A minibinder against a Lachnospiraceae DUF4325 protein

The starting design was a helical minibinder of 90 residues that rested its third and fourth helices against a DUF4325 domain-containing protein from Lachnospiraceae. All structures and binding effects described here were computed, not measured.

Target: MVNIEIRIDVPDNVSIVAGPGPGRDAYKRNKHVIDIDCMNIISFPAHVNRIIGSFFTGFFEELRKNMTPGEIKEHFAFEESMQCYESAMQAFNKYIADNE

Starting design: SYRRLLSRRARRFMRRFRRRMRRYLRRHGIRDIRRIIRRFRRFRRRLGRRFPVPALLLNDIQNFINRLRNSPDEVTADDIIEFLDQVAGD

Folding the sequences together gives this model.
Amino acid sequence: MVNIEIRIDVPDNVSIVAGPGPGRDAYKRNKHVIDIDCMNIISFPAHVNRIIGSFFTGFFEELRKNMTPGEIKEHFAFEESMQCYESAMQAFNKYIADNE
Amino acid sequence: SYRRLLSRRARRFMRRFRRRMRRYLRRHGIRDIRRIIRRFRRFRRRLGRRFPVPALLLNDIQNFINRLRNSPDEVTADDIIEFLDQVAGD
Repeated sequence: MVNIEIRIDVPDNVSIVAGPGPGRDAYKRNKHVIDIDCMNIISFPAHVNRIIGSFFTGFFEELRKNMTPGEIKEHFAFEESMQCYESAMQAFNKYIADNE
Repeated sequence: SYRRLLSRRARRFMRRFRRRMRRYLRRHGIRDIRRIIRRFRRFRRRLGRRFPVPALLLNDIQNFINRLRNSPDEVTADDIIEFLDQVAGD
């Protein structure tokens, strides 16, 4: 399976990523790279400490029009080496559970 | 999660704060962001004074306080509780 790398841009002074607005903005900047037939590997910069689930509410908003939460879970994963990996996984798993 | 680095008393203190914050947010929402910020600042200060806790935990809480202060329109009540769930380790 081909992996697509999705690198989320975050301002240097922002260490906690949250909110549907920033999520929608991140989707818009990356939508041309995302391929729902591939595994999309999301990463955040090293200065990011935490991800809150409302970010994913915005990021996946458009995709949810044609994808179930289960399908999103099948096509998106996270860079395991990133500093905020545990937080991102917790937030993503909560987002998926809340929308099932 | 900081669970393995925290005493039983410190974890209980954090759970009590989470519970009280959840109750407050159900009644009042985020309309008085200054009061929420004051509660978080007091929480951080008391946590650091009363218990041996990792500096990284106190920094996480400070970073969340900064986000509340700088971008209050982008934070929901659920975001606040989710943050507390992440740092409490349960």

Helix 3 of the binder lay along the target's S15, I16 and A18 and formed a salt bridge with its R50. Helix 4 covered the target from R50 to S54 and reached across to the helix bearing S87 and K94. Each step below mutated the template, meaning the best binder so far.

The first step was E82Y in helix 4, where the glutamate lay against the target's I52 and K94 and hydrogen-bonded to the backbone of G53. Predicted affinity was far lower, and no reliable bound structure emerged. A bulky ring was probably a poor substitute for a carboxylate between a backbone amide and a lysine.

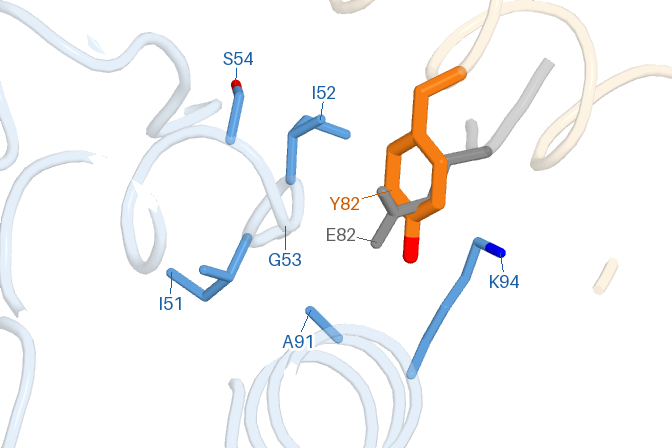
E82Y, with the old side chain in gray, the new one in orange, and target residues including I52, G53 and K94 in blue. Only one of the repeated predictions is pictured each time, with dashes for its possible hydrogen bonds; only those that persist from model to model count as bonds in the text.

D79N/V87S altered an aspartate that touched the target's I52 and hydrogen-bonded to S54, and a valine that leaned on R50. The pair was predicted to diminish binding sharply. The binder could not be placed with confidence, and either the lost charge or the lost nonpolar contact may have been responsible.

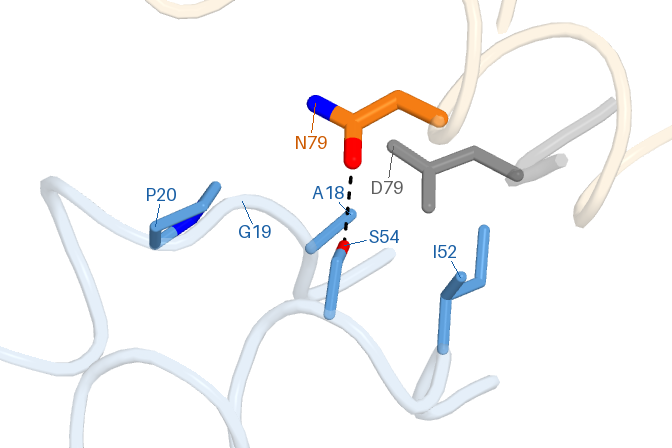
D79N near the target's A18, I52 and S54.

In helix 3, D60V replaced the aspartate that paired with the target's R50. This was predicted to be very harmful and left the binding mode uncertain. Valine cannot form a salt bridge, which suggested that the charge pair mattered.

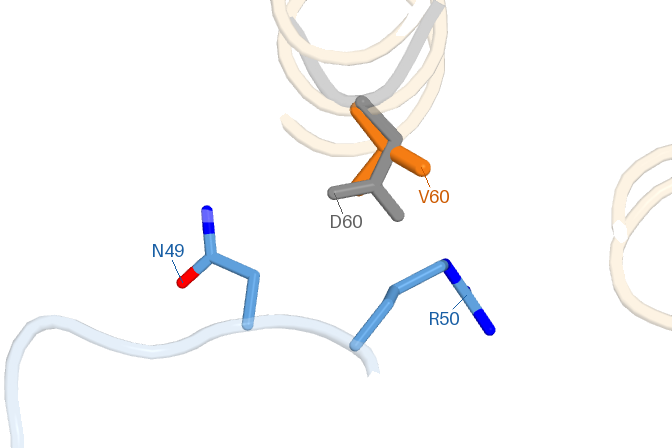
D60V overlaid on the earlier pose, beside the target's N49 and R50.

D60E exchanged the same partner of the target's R50 for glutamate. Predicted affinity was higher, and this design became the template. The salt bridge persisted, while the binder's Q86 gained packing against R50 and its V87 lost it. The extra methylene may have let the acid meet the arginine at a more comfortable distance.

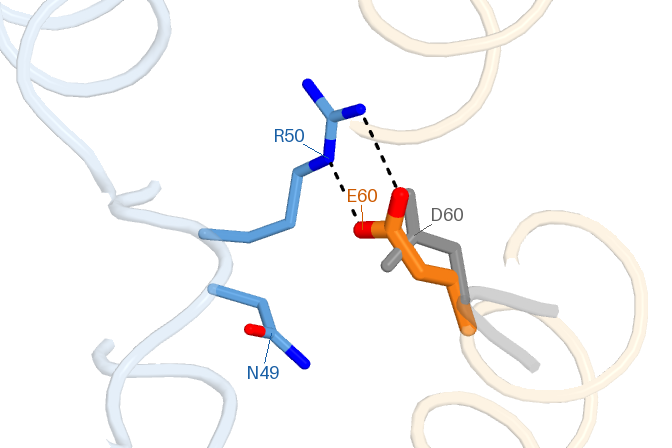
D60E with the target's N49 and R50.

Next came Q86Y/V87Q. The binder's Q86 hydrogen-bonded to the target's R50, S87 and I51 backbone and also touched Q90, whereas V87 only grazed R50. Predicted affinity fell steeply, with no dependable model of the complex. Tyrosine probably could not reproduce the bonds of an amide that both donates and accepts, though V87Q may have contributed.

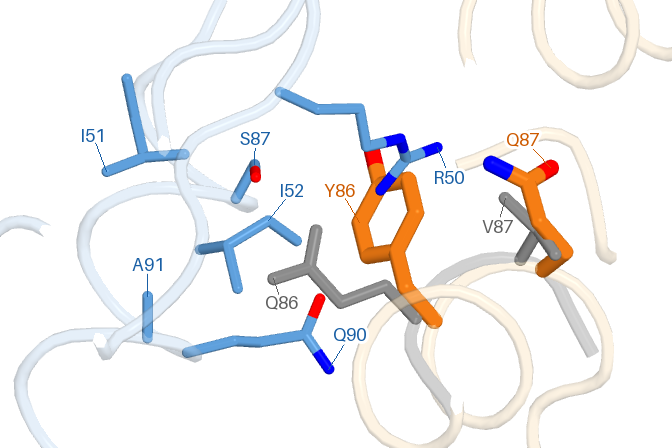
Q86Y/V87Q superimposed on the earlier pose, among the target's R50, I51, S87 and Q90.

N63Q/E74P changed a helix 3 asparagine that hydrogen-bonded to the target's S15 and touched I16, along with a loop glutamate resting on the target's P22. The step was predicted to be harmless but offered no gain, so the template stayed. Q63 kept the I16 contact without the hydrogen bond, and the binder's D73 took over at P22 as P74 lost steady contact. Neither original side chain seemed essential.

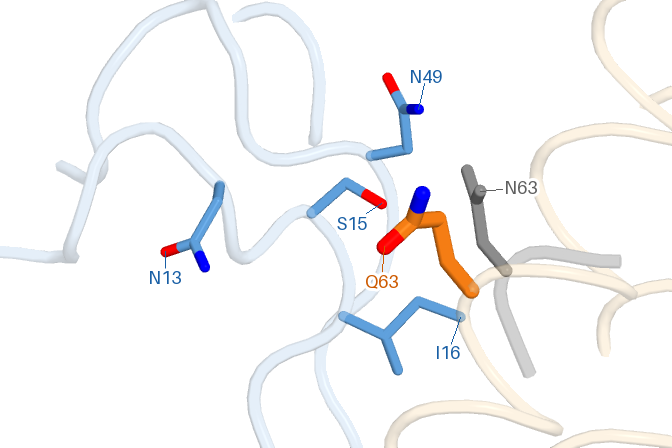
N63Q beside the target's S15, I16 and N49.

R67M/E74S replaced that loop glutamate again, together with a helix 3 arginine that lay on the target's I16 and A18 and bonded to the A18 backbone. The combination was predicted to boost binding, and both mutations were carried forward. M67 retained the packing without the hydrogen bond, S74 skimmed the target's G19 and P20, and the binder's V87 returned to R50. Methionine plausibly suited this nonpolar patch better than a charged residue, but neither mutation was tested alone.

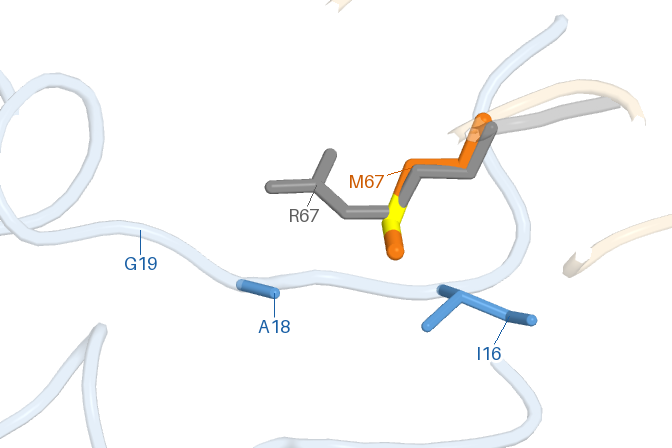
R67M against the target's I16, A18 and G19.

In L56Q/N63Q, the helix 3 leucine had no lasting contact, while the asparagine still engaged the target's S15 and I16. Predicted affinity was essentially unchanged, and the pair was not retained. Q56 brushed the target's N49, and Q63 hydrogen-bonded to both S15 and N49 while staying on I16. An added surface hydrogen bond may do little more than replace one to water.

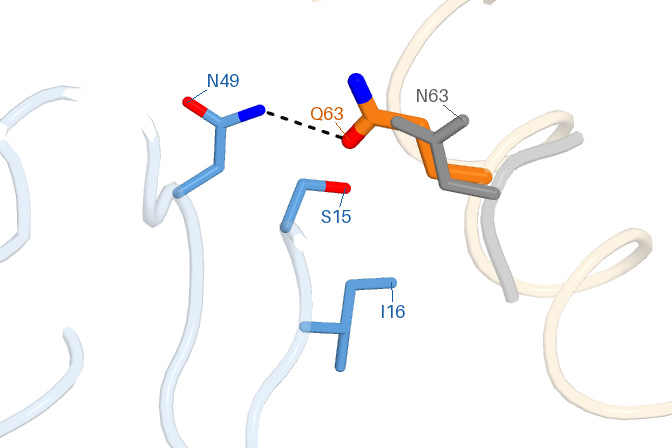
N63Q with the target's S15, I16 and N49.

E60Q/N63I changed both the glutamate paired with the target's R50 and the asparagine bonded to its S15. A large drop in predicted affinity followed. Q60 held R50 by a hydrogen bond only, and I63 kept just the I16 contact. The binder's M67 also slipped off A18, and its Q86 and V87 stopped packing against R50. Loss of the charge was a likely cause, consistent with D60V, although N63I could have added to it.

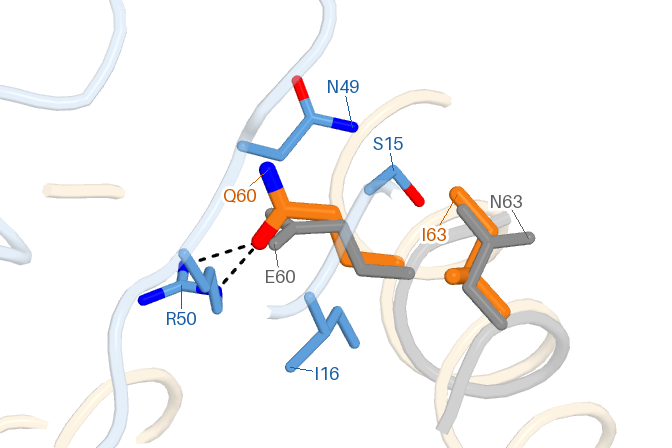
E60Q/N63I facing the target's S15, I16, N49 and R50.

E60Y/Q86V acted on the salt bridge to the target's R50 and on the glutamine bonded to R50, I51 and S87. It was predicted to be severely harmful, and no convincing complex was obtained. Tyrosine lacks the charge and valine has no side-chain hydrogen bonds, so both probably weakened the hold on this loop.

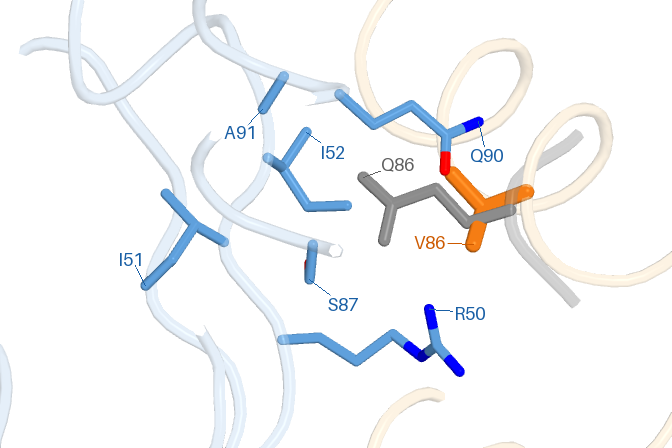
Q86V placed on the earlier pose, near the target's R50, I51 and S87.

With E60N/E82R, the mutated residues were the acids facing the target's R50 and K94. Predicted affinity was much lower, and the binder's position was unresolved. Besides the loss of the salt bridge, an arginine beside K94 may have introduced repulsion.

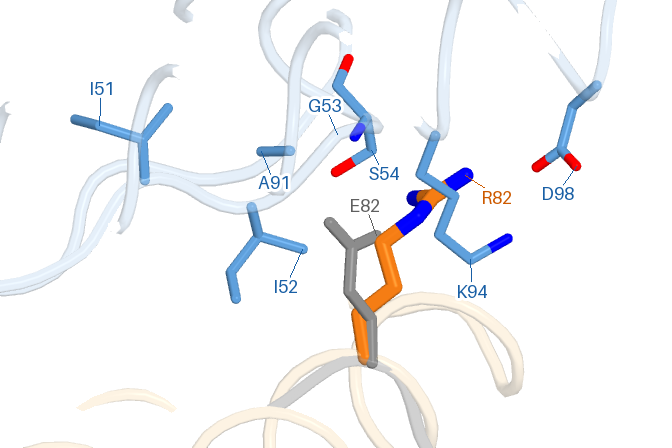
E82R overlaid on the earlier pose, with the target's I52, G53, K94 and D98.

R18K/F64M combined a helix 1 position that made no steady contact with a helix 3 phenylalanine seated on the target's I16. The step was predicted to be helpful and supplied the new template. K18 stayed out of the interface, and M64 still lay on I16. The binder's S1 regained a backbone hydrogen bond to the target's E86, seen in the starting design, while M67 left A18. A flexible methionine may have fitted the branched isoleucine better, though an indirect effect of R18K could not be excluded.

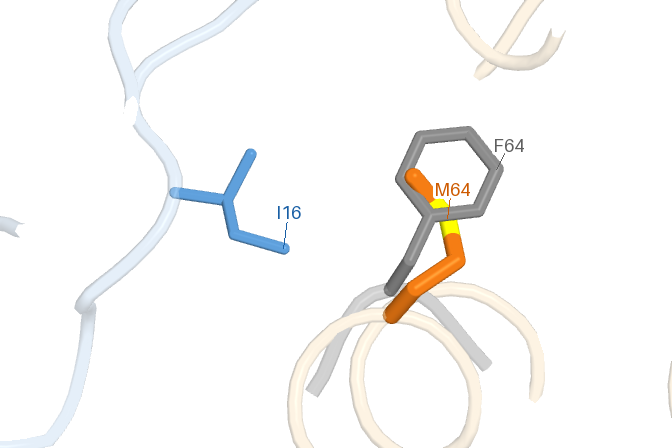
F64M beside the target's I16.

N63L/M64F replaced the asparagine bonded to the target's S15 and restored phenylalanine next to it, at positions that both touched I16. Predicted affinity was lower. Both new residues still met I16, but the S15 bond vanished, as did the contacts of the binder's S1 with E86 and F83 with I16, and the packing of E60 on R50. Undoing F64M might alone have explained the decline.

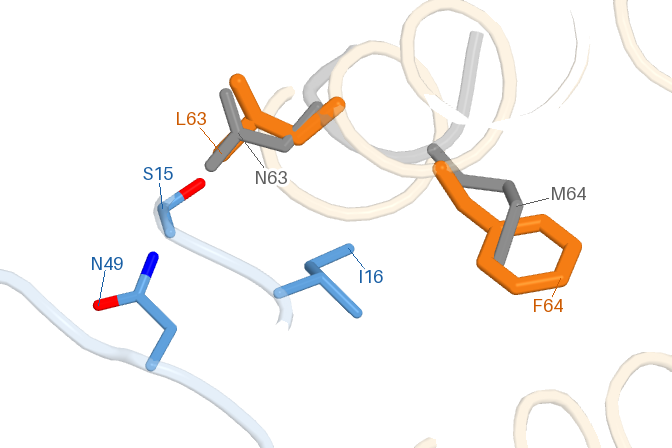
N63L/M64F near the target's S15, I16 and N49.

Y2E/E82L involved a loop tyrosine at the fringe of the target's R50 and the glutamate set against I52, G53 and K94. The mutations were predicted to diminish binding greatly and gave no trustworthy arrangement of the two proteins. Leucine offers neither charge nor a side-chain hydrogen bond, making position 82 the likelier cause.

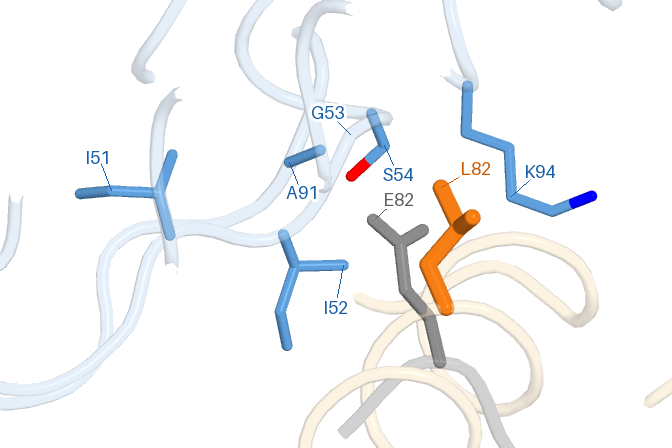
E82L among the target's I52, G53 and K94.

In E60Y/D79V, one acid had touched the target's N49 and paired with R50, and the other had touched I52 and bonded to S54. Predicted affinity was far below that of the template. No bound structure could be assigned reliably, presumably because polar anchors had gone from both helices.

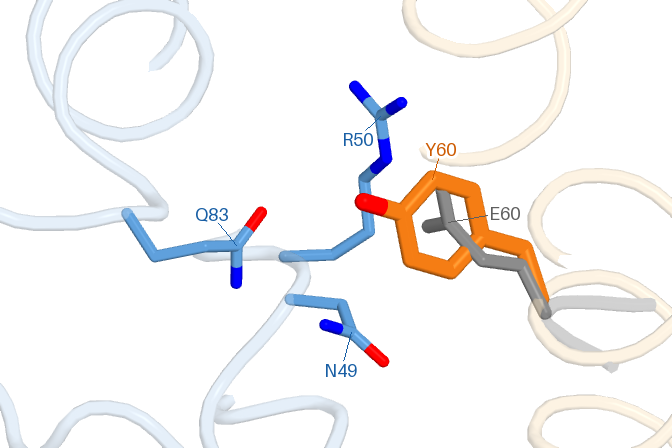
E60Y superimposed on the earlier pose, by the target's N49, R50 and Q83.

E82Q/D85S changed the glutamate at the target's I52, G53 and K94, and a helix 4 aspartate that scarcely reached Q90. This was predicted to be strongly harmful. S85 made no lasting contact, yet Q82 preserved all those of the glutamate, so contacts did not explain the size of the loss. Weaker attraction to K94 was a possible reason that fitted the other mutations at position 82.

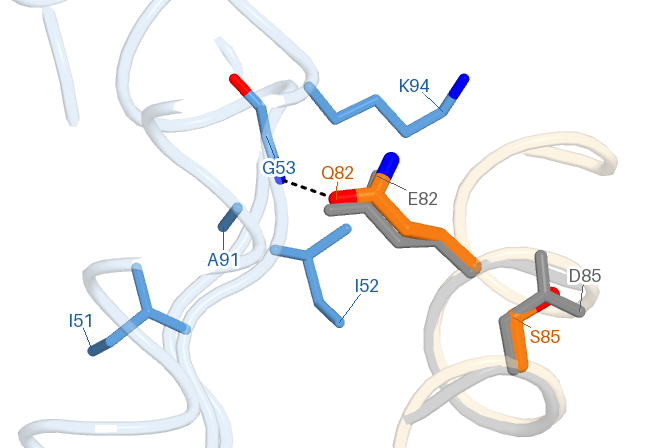
E82Q/D85S with the target's I52, G53 and K94.

At the binder's amino terminus, S1K/Y2L replaced the serine whose backbone bonded to the target's E86 and the tyrosine that lightly touched R50. The pair was predicted to diminish binding. K1 rested against E86 without the hydrogen bond, and L2 remained marginal at R50. The lost bond may have mattered, and the lysine formed no salt bridge to compensate.

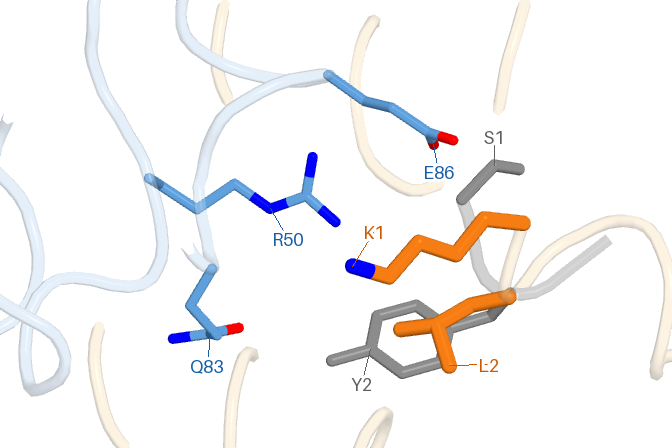
S1K/Y2L near the target's R50, Q83 and E86.

The best design overall carried R18K/D60E/F64M/R67M/E74S. Its predicted affinity was far higher than that of the starting design, and its interface was modelled with confidence.

Final design: SYRRLLSRRARRFMRRFKRRMRRYLRRHGIRDIRRIIRRFRRFRRRLGRRFPVPALLLNEIQNMINMLRNSPDSVTADDIIEFLDQVAGD

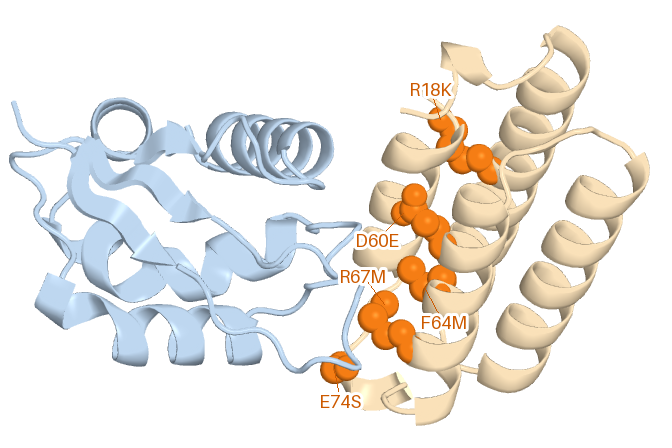
The final complex, with the target in pale blue, the binder in pale orange, and side chains that differ from the start as orange spheres.

The predictions favored a binder that met the target's R50 and K94 with acids: glutamate in preference to aspartate at position 60, and glutamate at 82, where it also bonded to the G53 backbone. They supported keeping the binder's D79 for the target's S54, and its Q86 for R50, I51 and S87, although that evidence came from paired mutations. Around the target's I16, the favored design used methionines at 64 and 67 alongside F83, and either asparagine or glutamine was tolerated at 63. V87 against the target's R50 and the backbone of S1 against its E86 completed the interface. The changes to avoid were those that removed the negative charge at 60, 79 or 82, even by way of a similarly shaped amide, or gave up the hydrogen bonds of Q86.